# Designing a minibinder against an ABM domain-containing protein from Bdelloidea

Target sequence: MSRSFIRCVVDIYVKPESIEKVRAILLKIVEDSRTEDGCVEYHLFENISDKFQFTFIEIWESEDAFEDHLQSDHIRQASVDVNGDLSKTPDIKRYKYVQVTSRKKNLSKISRFCTLI

Starting binder: MSLLELIDLMAVKVKKASKAGGTEEDVIQALKDNGADELLEMFKEILAAGSEEEMEKVLEKYQEKNPEYGLALFLFYSATVRFIKKQRERQQ

All structures and binding effects here are computed, so they are plausible guesses rather than measurements.

## Variant 1

Problem: Binder A11, in helix 1, has no steady target contact, and binder S78, in helix 5, grazes target L70. What does A11->V/S78->R do?

Solution: Predicted affinity is higher, and this variant becomes the parent sequence. V11 brushes target R76. R78 packs against target E67 and L70 and forms a salt bridge with E67, though it sits near the positive target R94. Binder R82 loses its bonds to target E67 and Q71, and binder K85 its bridge to target E63. Arginine's reach and charge probably suit this acidic helix, but either swap could contribute.

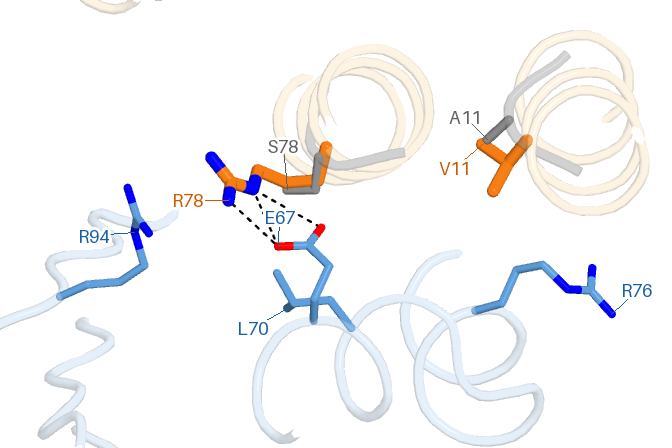
S78->R and A11->V near target E67, L70, R76 and R94, with old side chains gray, new ones orange and target residues blue. The close-ups each come from a single predicted structure, whose polar contacts are dashed; the description keeps to bonds found in a majority of the models.

## Variant 2

Problem: Binder Q63, in helix 4, lightly touches target T89. Binder R82, in helix 5, forms salt bridges with target D64 and D68 and rests on target E67. How does Q63->H/R82->K compare?

Solution: It scores far below the parent sequence. H63 packs on target T89, while K82 retains only the bridge to target D68. Lysine keeps the charge, but may be unable to span several acids as arginine's broad tip does.

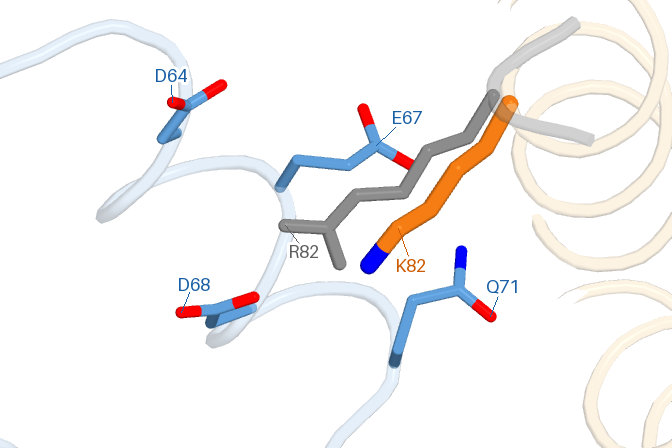
R82->K beside target D64, E67, D68 and Q71.

## Variant 3

Problem: Binder loop residue E68 grazes target N83, and binder R82 bridges target D64 and D68. What follows from E68->Q/R82->S?

Solution: Computed binding goes down. Q68 remains a marginal contact. S82 touches target E67 and hydrogen-bonds to target Q71, but both salt bridges vanish, making them the likelier source of the loss.

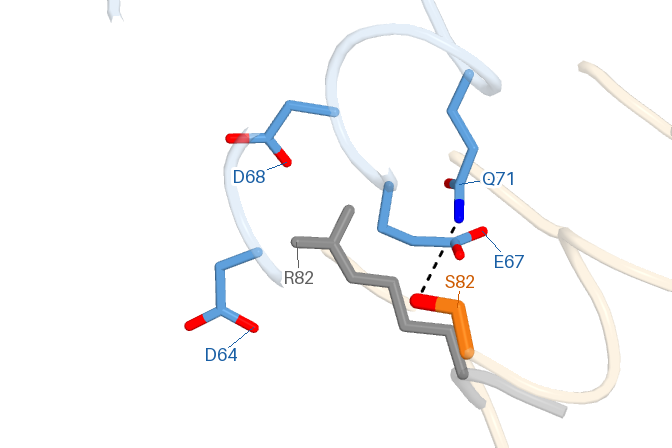
R82->S with target D64, E67, D68 and Q71.

## Variant 4

Problem: Binder F74, in helix 5, lies against target L70 and I92. What happens with F74->L?

Solution: Predicted affinity is about the same, and the swap is not kept. L74 holds on to target I92 and trades target L70 for T89. Binder L75 also leaves target L70, while binder R82 gains a hydrogen bond to target Q71. This hydrophobic patch apparently does not require an aromatic ring.

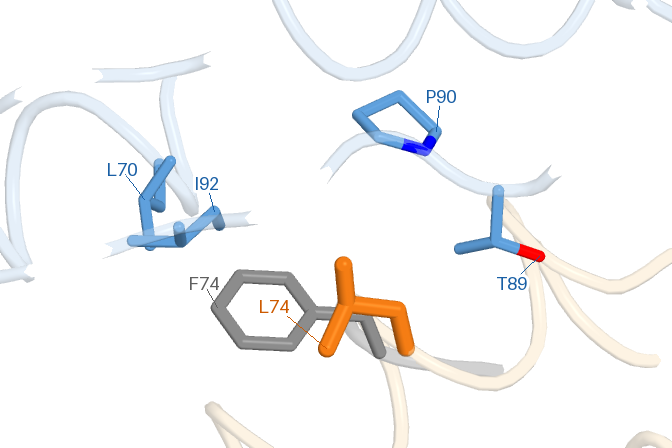
F74->L among target L70, T89, P90 and I92.

## Variant 5

Problem: Binder V12, in helix 1, rests on target R76, and binder G70, in helix 5, skims target T89. What is the effect of V12->Y/G70->N?

Solution: Predicted affinity decreases. Y12 still packs on target R76, and N70 hydrogen-bonds to target T89. However, binder F74, L75 and R78 all lose their packing on target L70. A side chain in place of glycine may shift helix 5, although the tyrosine could also be responsible.

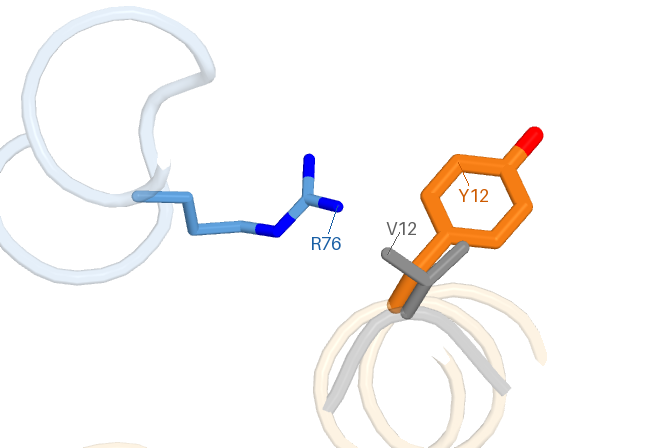
V12->Y next to target R76.

## Variant 6

Problem: Binder E68 and G70 make only glancing contact with target N83 and T89, respectively. How does E68->D/G70->L fare?

Solution: Computed binding goes down sharply. Binder D68 brushes target N83 and G84, and the new leucine packs on target K88 and T89. Binder F74 and L75 again come away from target L70. This recurrence suggests that bulk at binder position 70 disturbs the fit, though neither swap is tested alone.

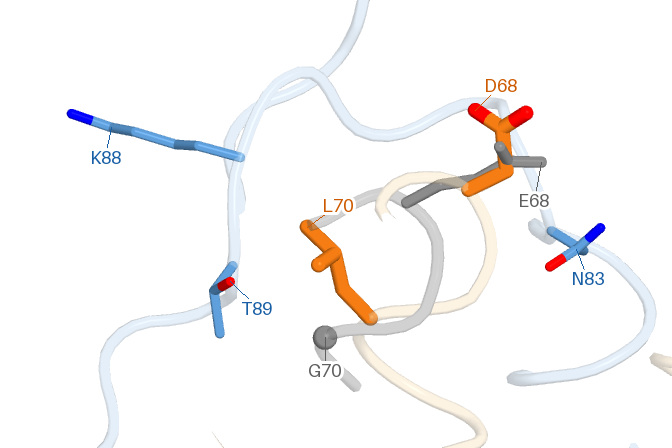
E68->D and G70->L near target N83, K88 and T89.

## Variant 7

Problem: Binder L4, in helix 1, packs against target V80 and N83, and binder E68 grazes that same N83. What does L4->K/E68->R bring?

Solution: Predicted affinity is much lower. The binder cannot be placed reliably, so its new contacts are unknown. Putting a charge against the nonpolar target V80 is a plausible cost, but the arginine may share the blame.

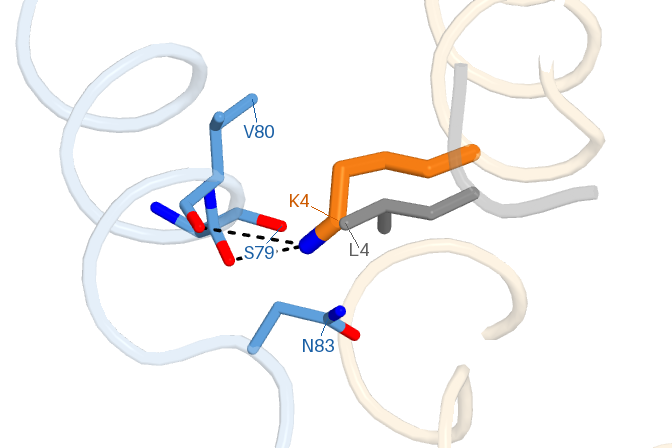
L4->K with target S79, V80 and N83.

## Variant 8

Problem: Binder V12 leans on the side of the interface formed by target R76. Where does V12->A land?

Solution: It scores level with the parent sequence, which stays unchanged. A12 only skims target R76, and binder R82 picks up a hydrogen bond to target Q71. The valine's packing seems to contribute little.

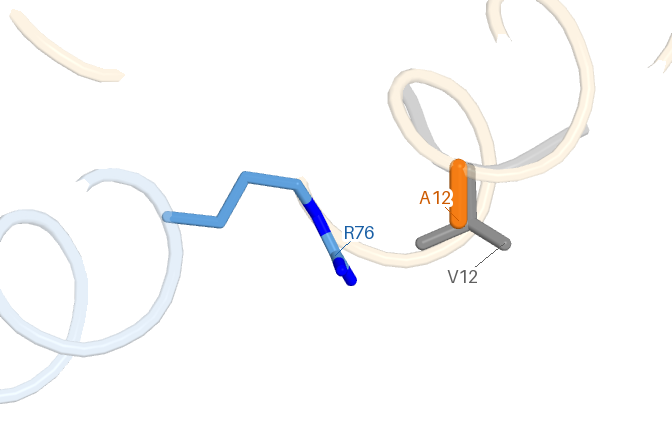
V12->A beside target R76.

## Variant 9

Problem: Binder Q63 sits at the edge of target T89, while binder R82 pairs with target D64 and D68. What comes of Q63->E/R82->T?

Solution: Predicted affinity decreases steeply. Binder E63 still just reaches target T89. T82 offers a hydrogen bond to target E67 in place of the salt bridges. Three different replacements of R82 have now accompanied losses, which points to the arginine, although each came with a second swap.

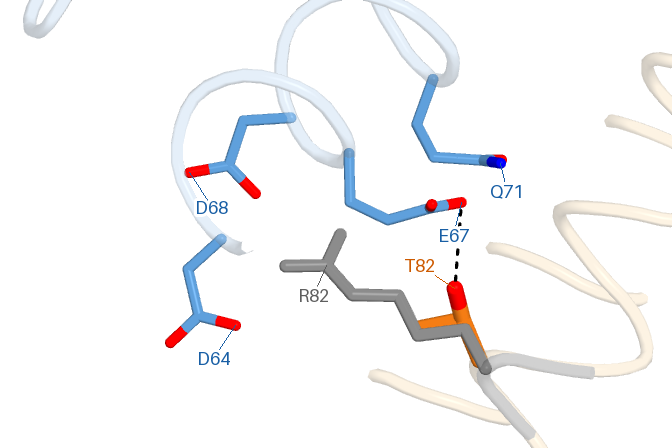
R82->T near target D64, E67, D68 and Q71.

## Variant 10

Problem: In binder helix 1, D8 forms a salt bridge with target R76 and touches target V80, and V12 also meets R76. How does D8->K/V12->M perform?

Solution: The variant scores well below the parent sequence. K8 hydrogen-bonds to target Q77 instead, and M12 finds no stable contact. Binder K15 now lies near target R76 too, so an attractive pair has given way to a cluster of positive charges. Repulsion is a reasonable explanation, with methionine's share unknown.

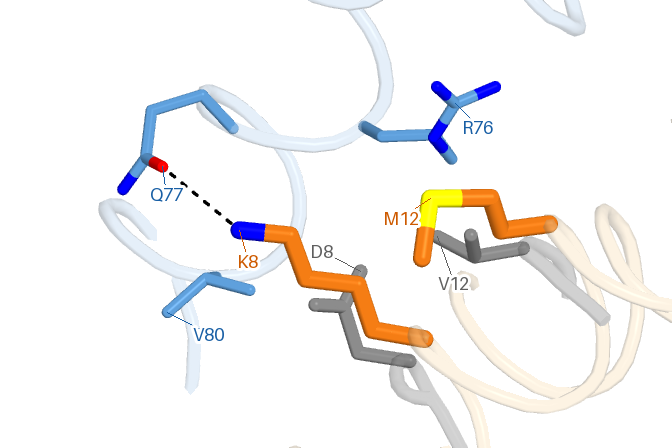
D8->K and V12->M with target R76, Q77 and V80.

## Variant 11

Problem: In binder helix 5, L75 packs on target L70 and I75, while R78 touches L70 and bridges target E67. What results from L75->Q/R78->Y?

Solution: Computed binding goes far down, and no dependable binding arrangement emerges. Glutamine would put a polar group against a hydrophobic patch, and tyrosine cannot form the salt bridge. Either could account for the drop.

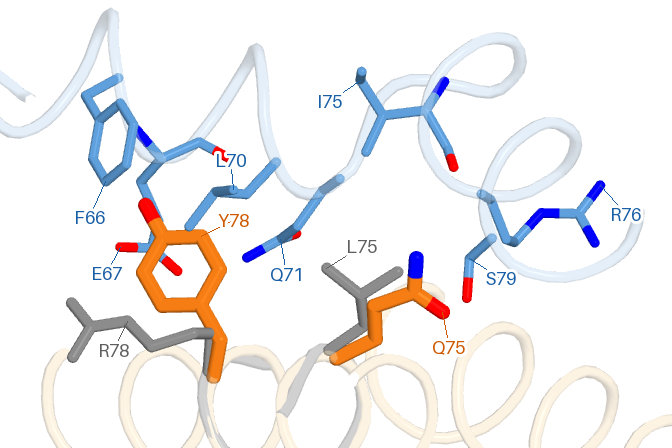
R78->Y and L75->Q, laid onto the parent's pose, near target E67, L70, Q71 and I75.

## Variant 12

Problem: Binder E68 lightly meets target N83, and binder G70 lightly meets target T89. What does E68->K/G70->V do?

Solution: Predicted affinity is far lower, and the binder's position is too uncertain to read contacts from. Every replacement of G70 has come with a loss, suggesting little room there, but this pair alone cannot separate the swaps.

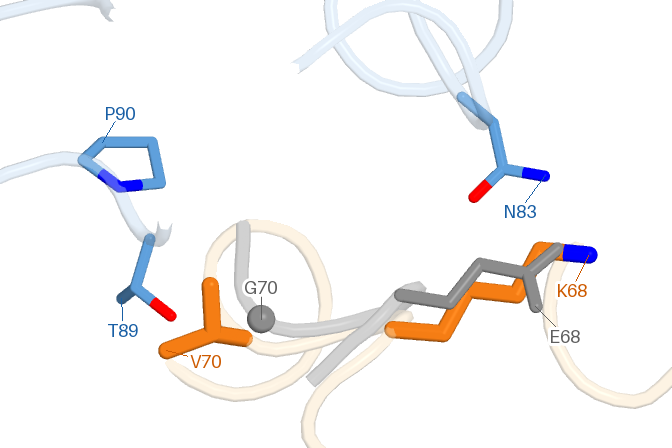
G70->V and E68->K near target N83, T89 and P90.

## Variant 13

Problem: Binder E68 has just its slight contact with target N83. What about E68->K alone?

Solution: Predicted affinity increases, giving a new parent sequence. K68 still only grazes target N83. Binder R82 gains a hydrogen bond to target Q71, but so it did in variants that brought no benefit, so the contacts leave the gain unexplained. The comparison does implicate G70->V in the previous loss.

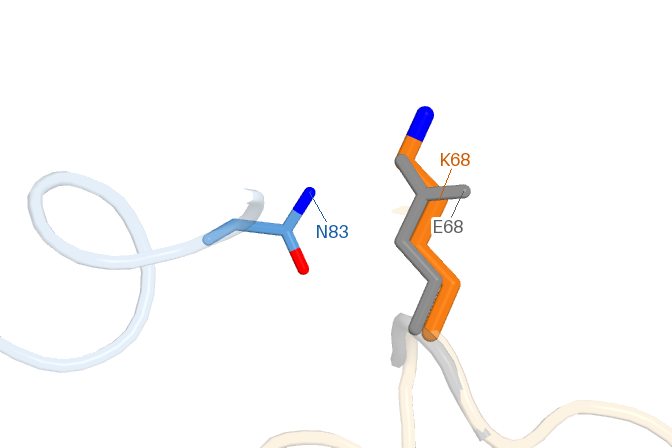
E68->K beside target N83.

## Variant 14

Problem: Binder R78 bridges target E67 and packs on target L70, close to target R94. Farther along helix 5, binder K85 brushes target E63. How does R78->Y/K85->H compare?

Solution: Computed binding goes down by a wide margin. Y78 packs broadly on target F66, E67, L70 and R94, while H85 has no lasting contact. Binder R82 takes up a bridge to target E67, but helix 1 loses contacts with target Q71, R76 and V80. With both Y78 variants faring poorly, aromatic packing seems an inadequate substitute for arginine.

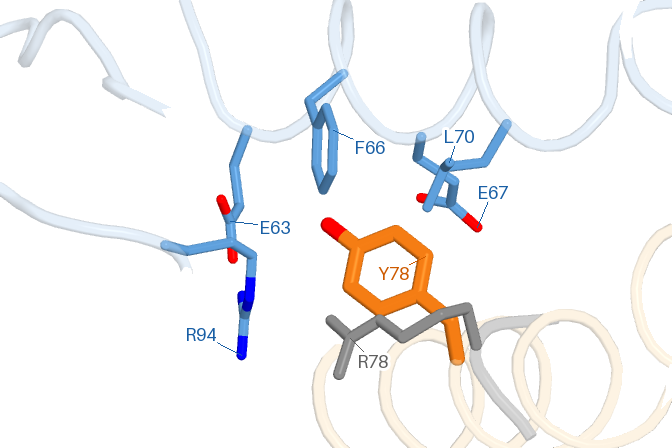
R78->Y among target E63, F66, E67, L70 and R94.

## Variant 15

Problem: Binder K68 skims target N83, and binder F74 rests on target I92. What is the effect of K68->R/F74->M?

Solution: This variant scores below the parent sequence. R68 stays marginal, and M74 packs on target T89 and I92, much as leucine did without penalty. The contacts show neither why it loses nor which swap matters.

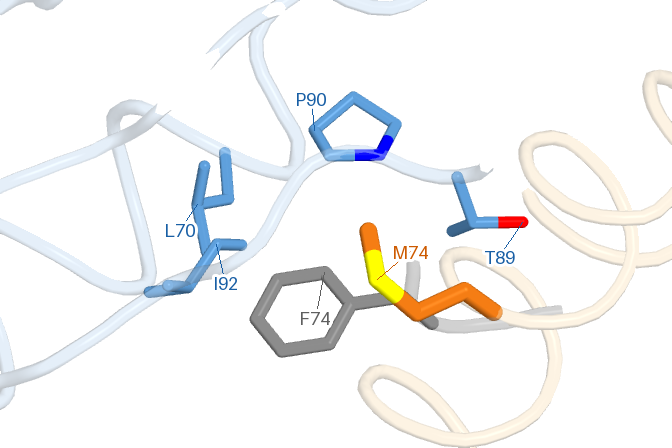
F74->M with target L70, T89, P90 and I92.

## Variant 16

Problem: Binder L4 sits against target V80 and N83, and binder V12 against target R76. What happens with L4->V/V12->G?

Solution: Predicted affinity is much higher, and both swaps enter the parent sequence. V4 keeps the leucine's partners, while G12 hardly touches target R76. Binder D8 adds a backbone hydrogen bond with R76, and binder K68 now packs on target N83, although binder K15 comes near R76's like charge. Smaller side chains may let helix 1 settle more snugly. Since V12->A changed little, trimming position 12 need not be the cause.

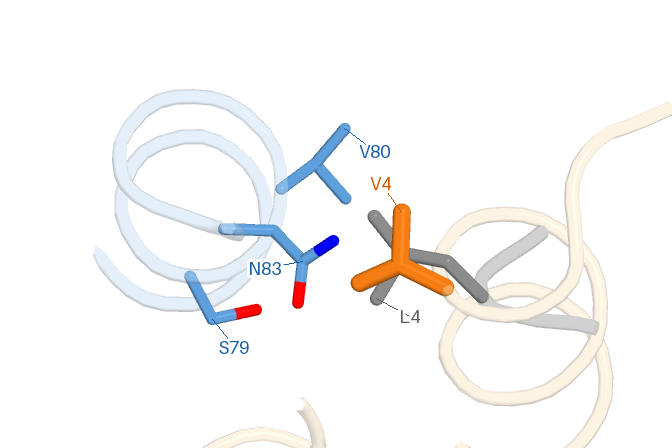
L4->V beside target S79, V80 and N83.

## Variant 17

Problem: Binder D8 packs on target R76 and V80 and holds R76 through a salt bridge and a backbone hydrogen bond. Binder F74 lies on target L70 and I92. How does D8->A/F74->L fare?

Solution: Predicted affinity is essentially unchanged, so the parent sequence stands. A8 grazes target R76, S79 and V80, and L74 packs on target T89 and I92. Binder K15 and P67 lose hydrogen bonds to target Q71 and T89, while binder E5 and A79 gain packing on target V80 and Q71. These changes may offset one another. The D8 bridge appears dispensable here, so its absence alone probably does not explain variant 10.

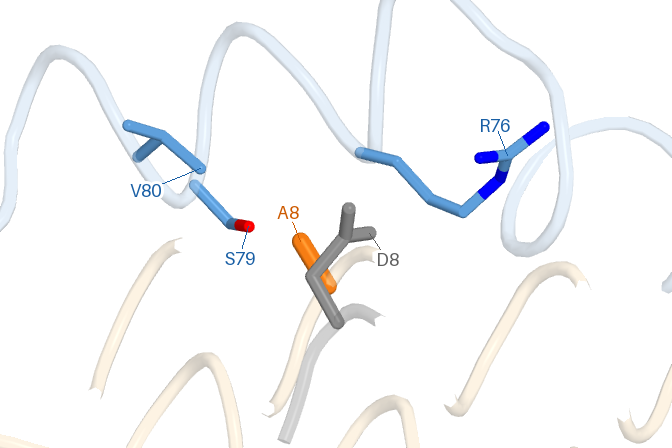
D8->A near target R76, S79 and V80.

## What the predictions favor

The best design is variant 16, carrying L4->V/A11->V/V12->G/E68->K/S78->R. It scores far above the starting binder, and its interface is predicted with confidence.

Final sequence: MSLVELIDLMVGKVKKASKAGGTEEDVIQALKDNGADELLEMFKEILAAGSEEEMEKVLEKYQEKNPKYGLALFLFYRATVRFIKKQRERQQ

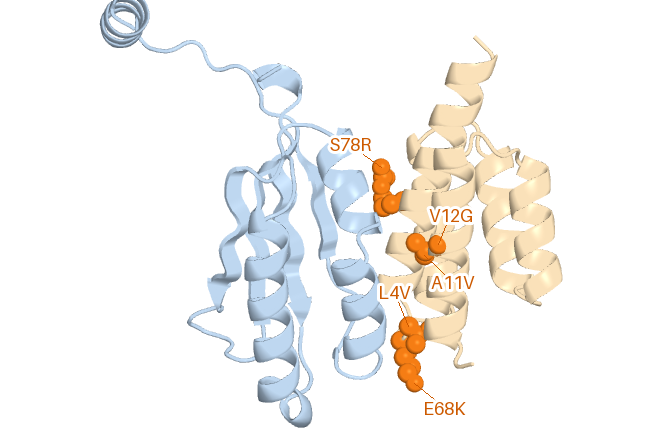
The whole final complex, with the target pale blue, the binder pale orange and side chains that differ from the start as orange spheres.

The predictions favor arginines at binder positions 78 and 82, facing the target's acidic helix. R78 bridges target E63 and E67, and R82 bridges target D64 and D68. Beside them, hydrophobic side chains cover the target's nonpolar surface: binder L71 on target S79 and P90, F74 on target L70 and I92, and L75 on target L70 and I75. Leucine serves about as well at position 74.

In binder helix 1, the favored combination is compact, with V4 on target V80 and N83, V11 on target R76, and glycine at 12. Position 8 tolerates aspartate or alanine. In the binder loop, P67 makes a backbone hydrogen bond to target T89, Y69 packs on target N83, and lysine is preferred to glutamate at 68.

The predictions argue against replacing either arginine, adding a side chain at binder G70, placing lysine at 4 or 8, enlarging position 12, or making position 75 polar. Most of these cautions rest on paired swaps and remain inferences.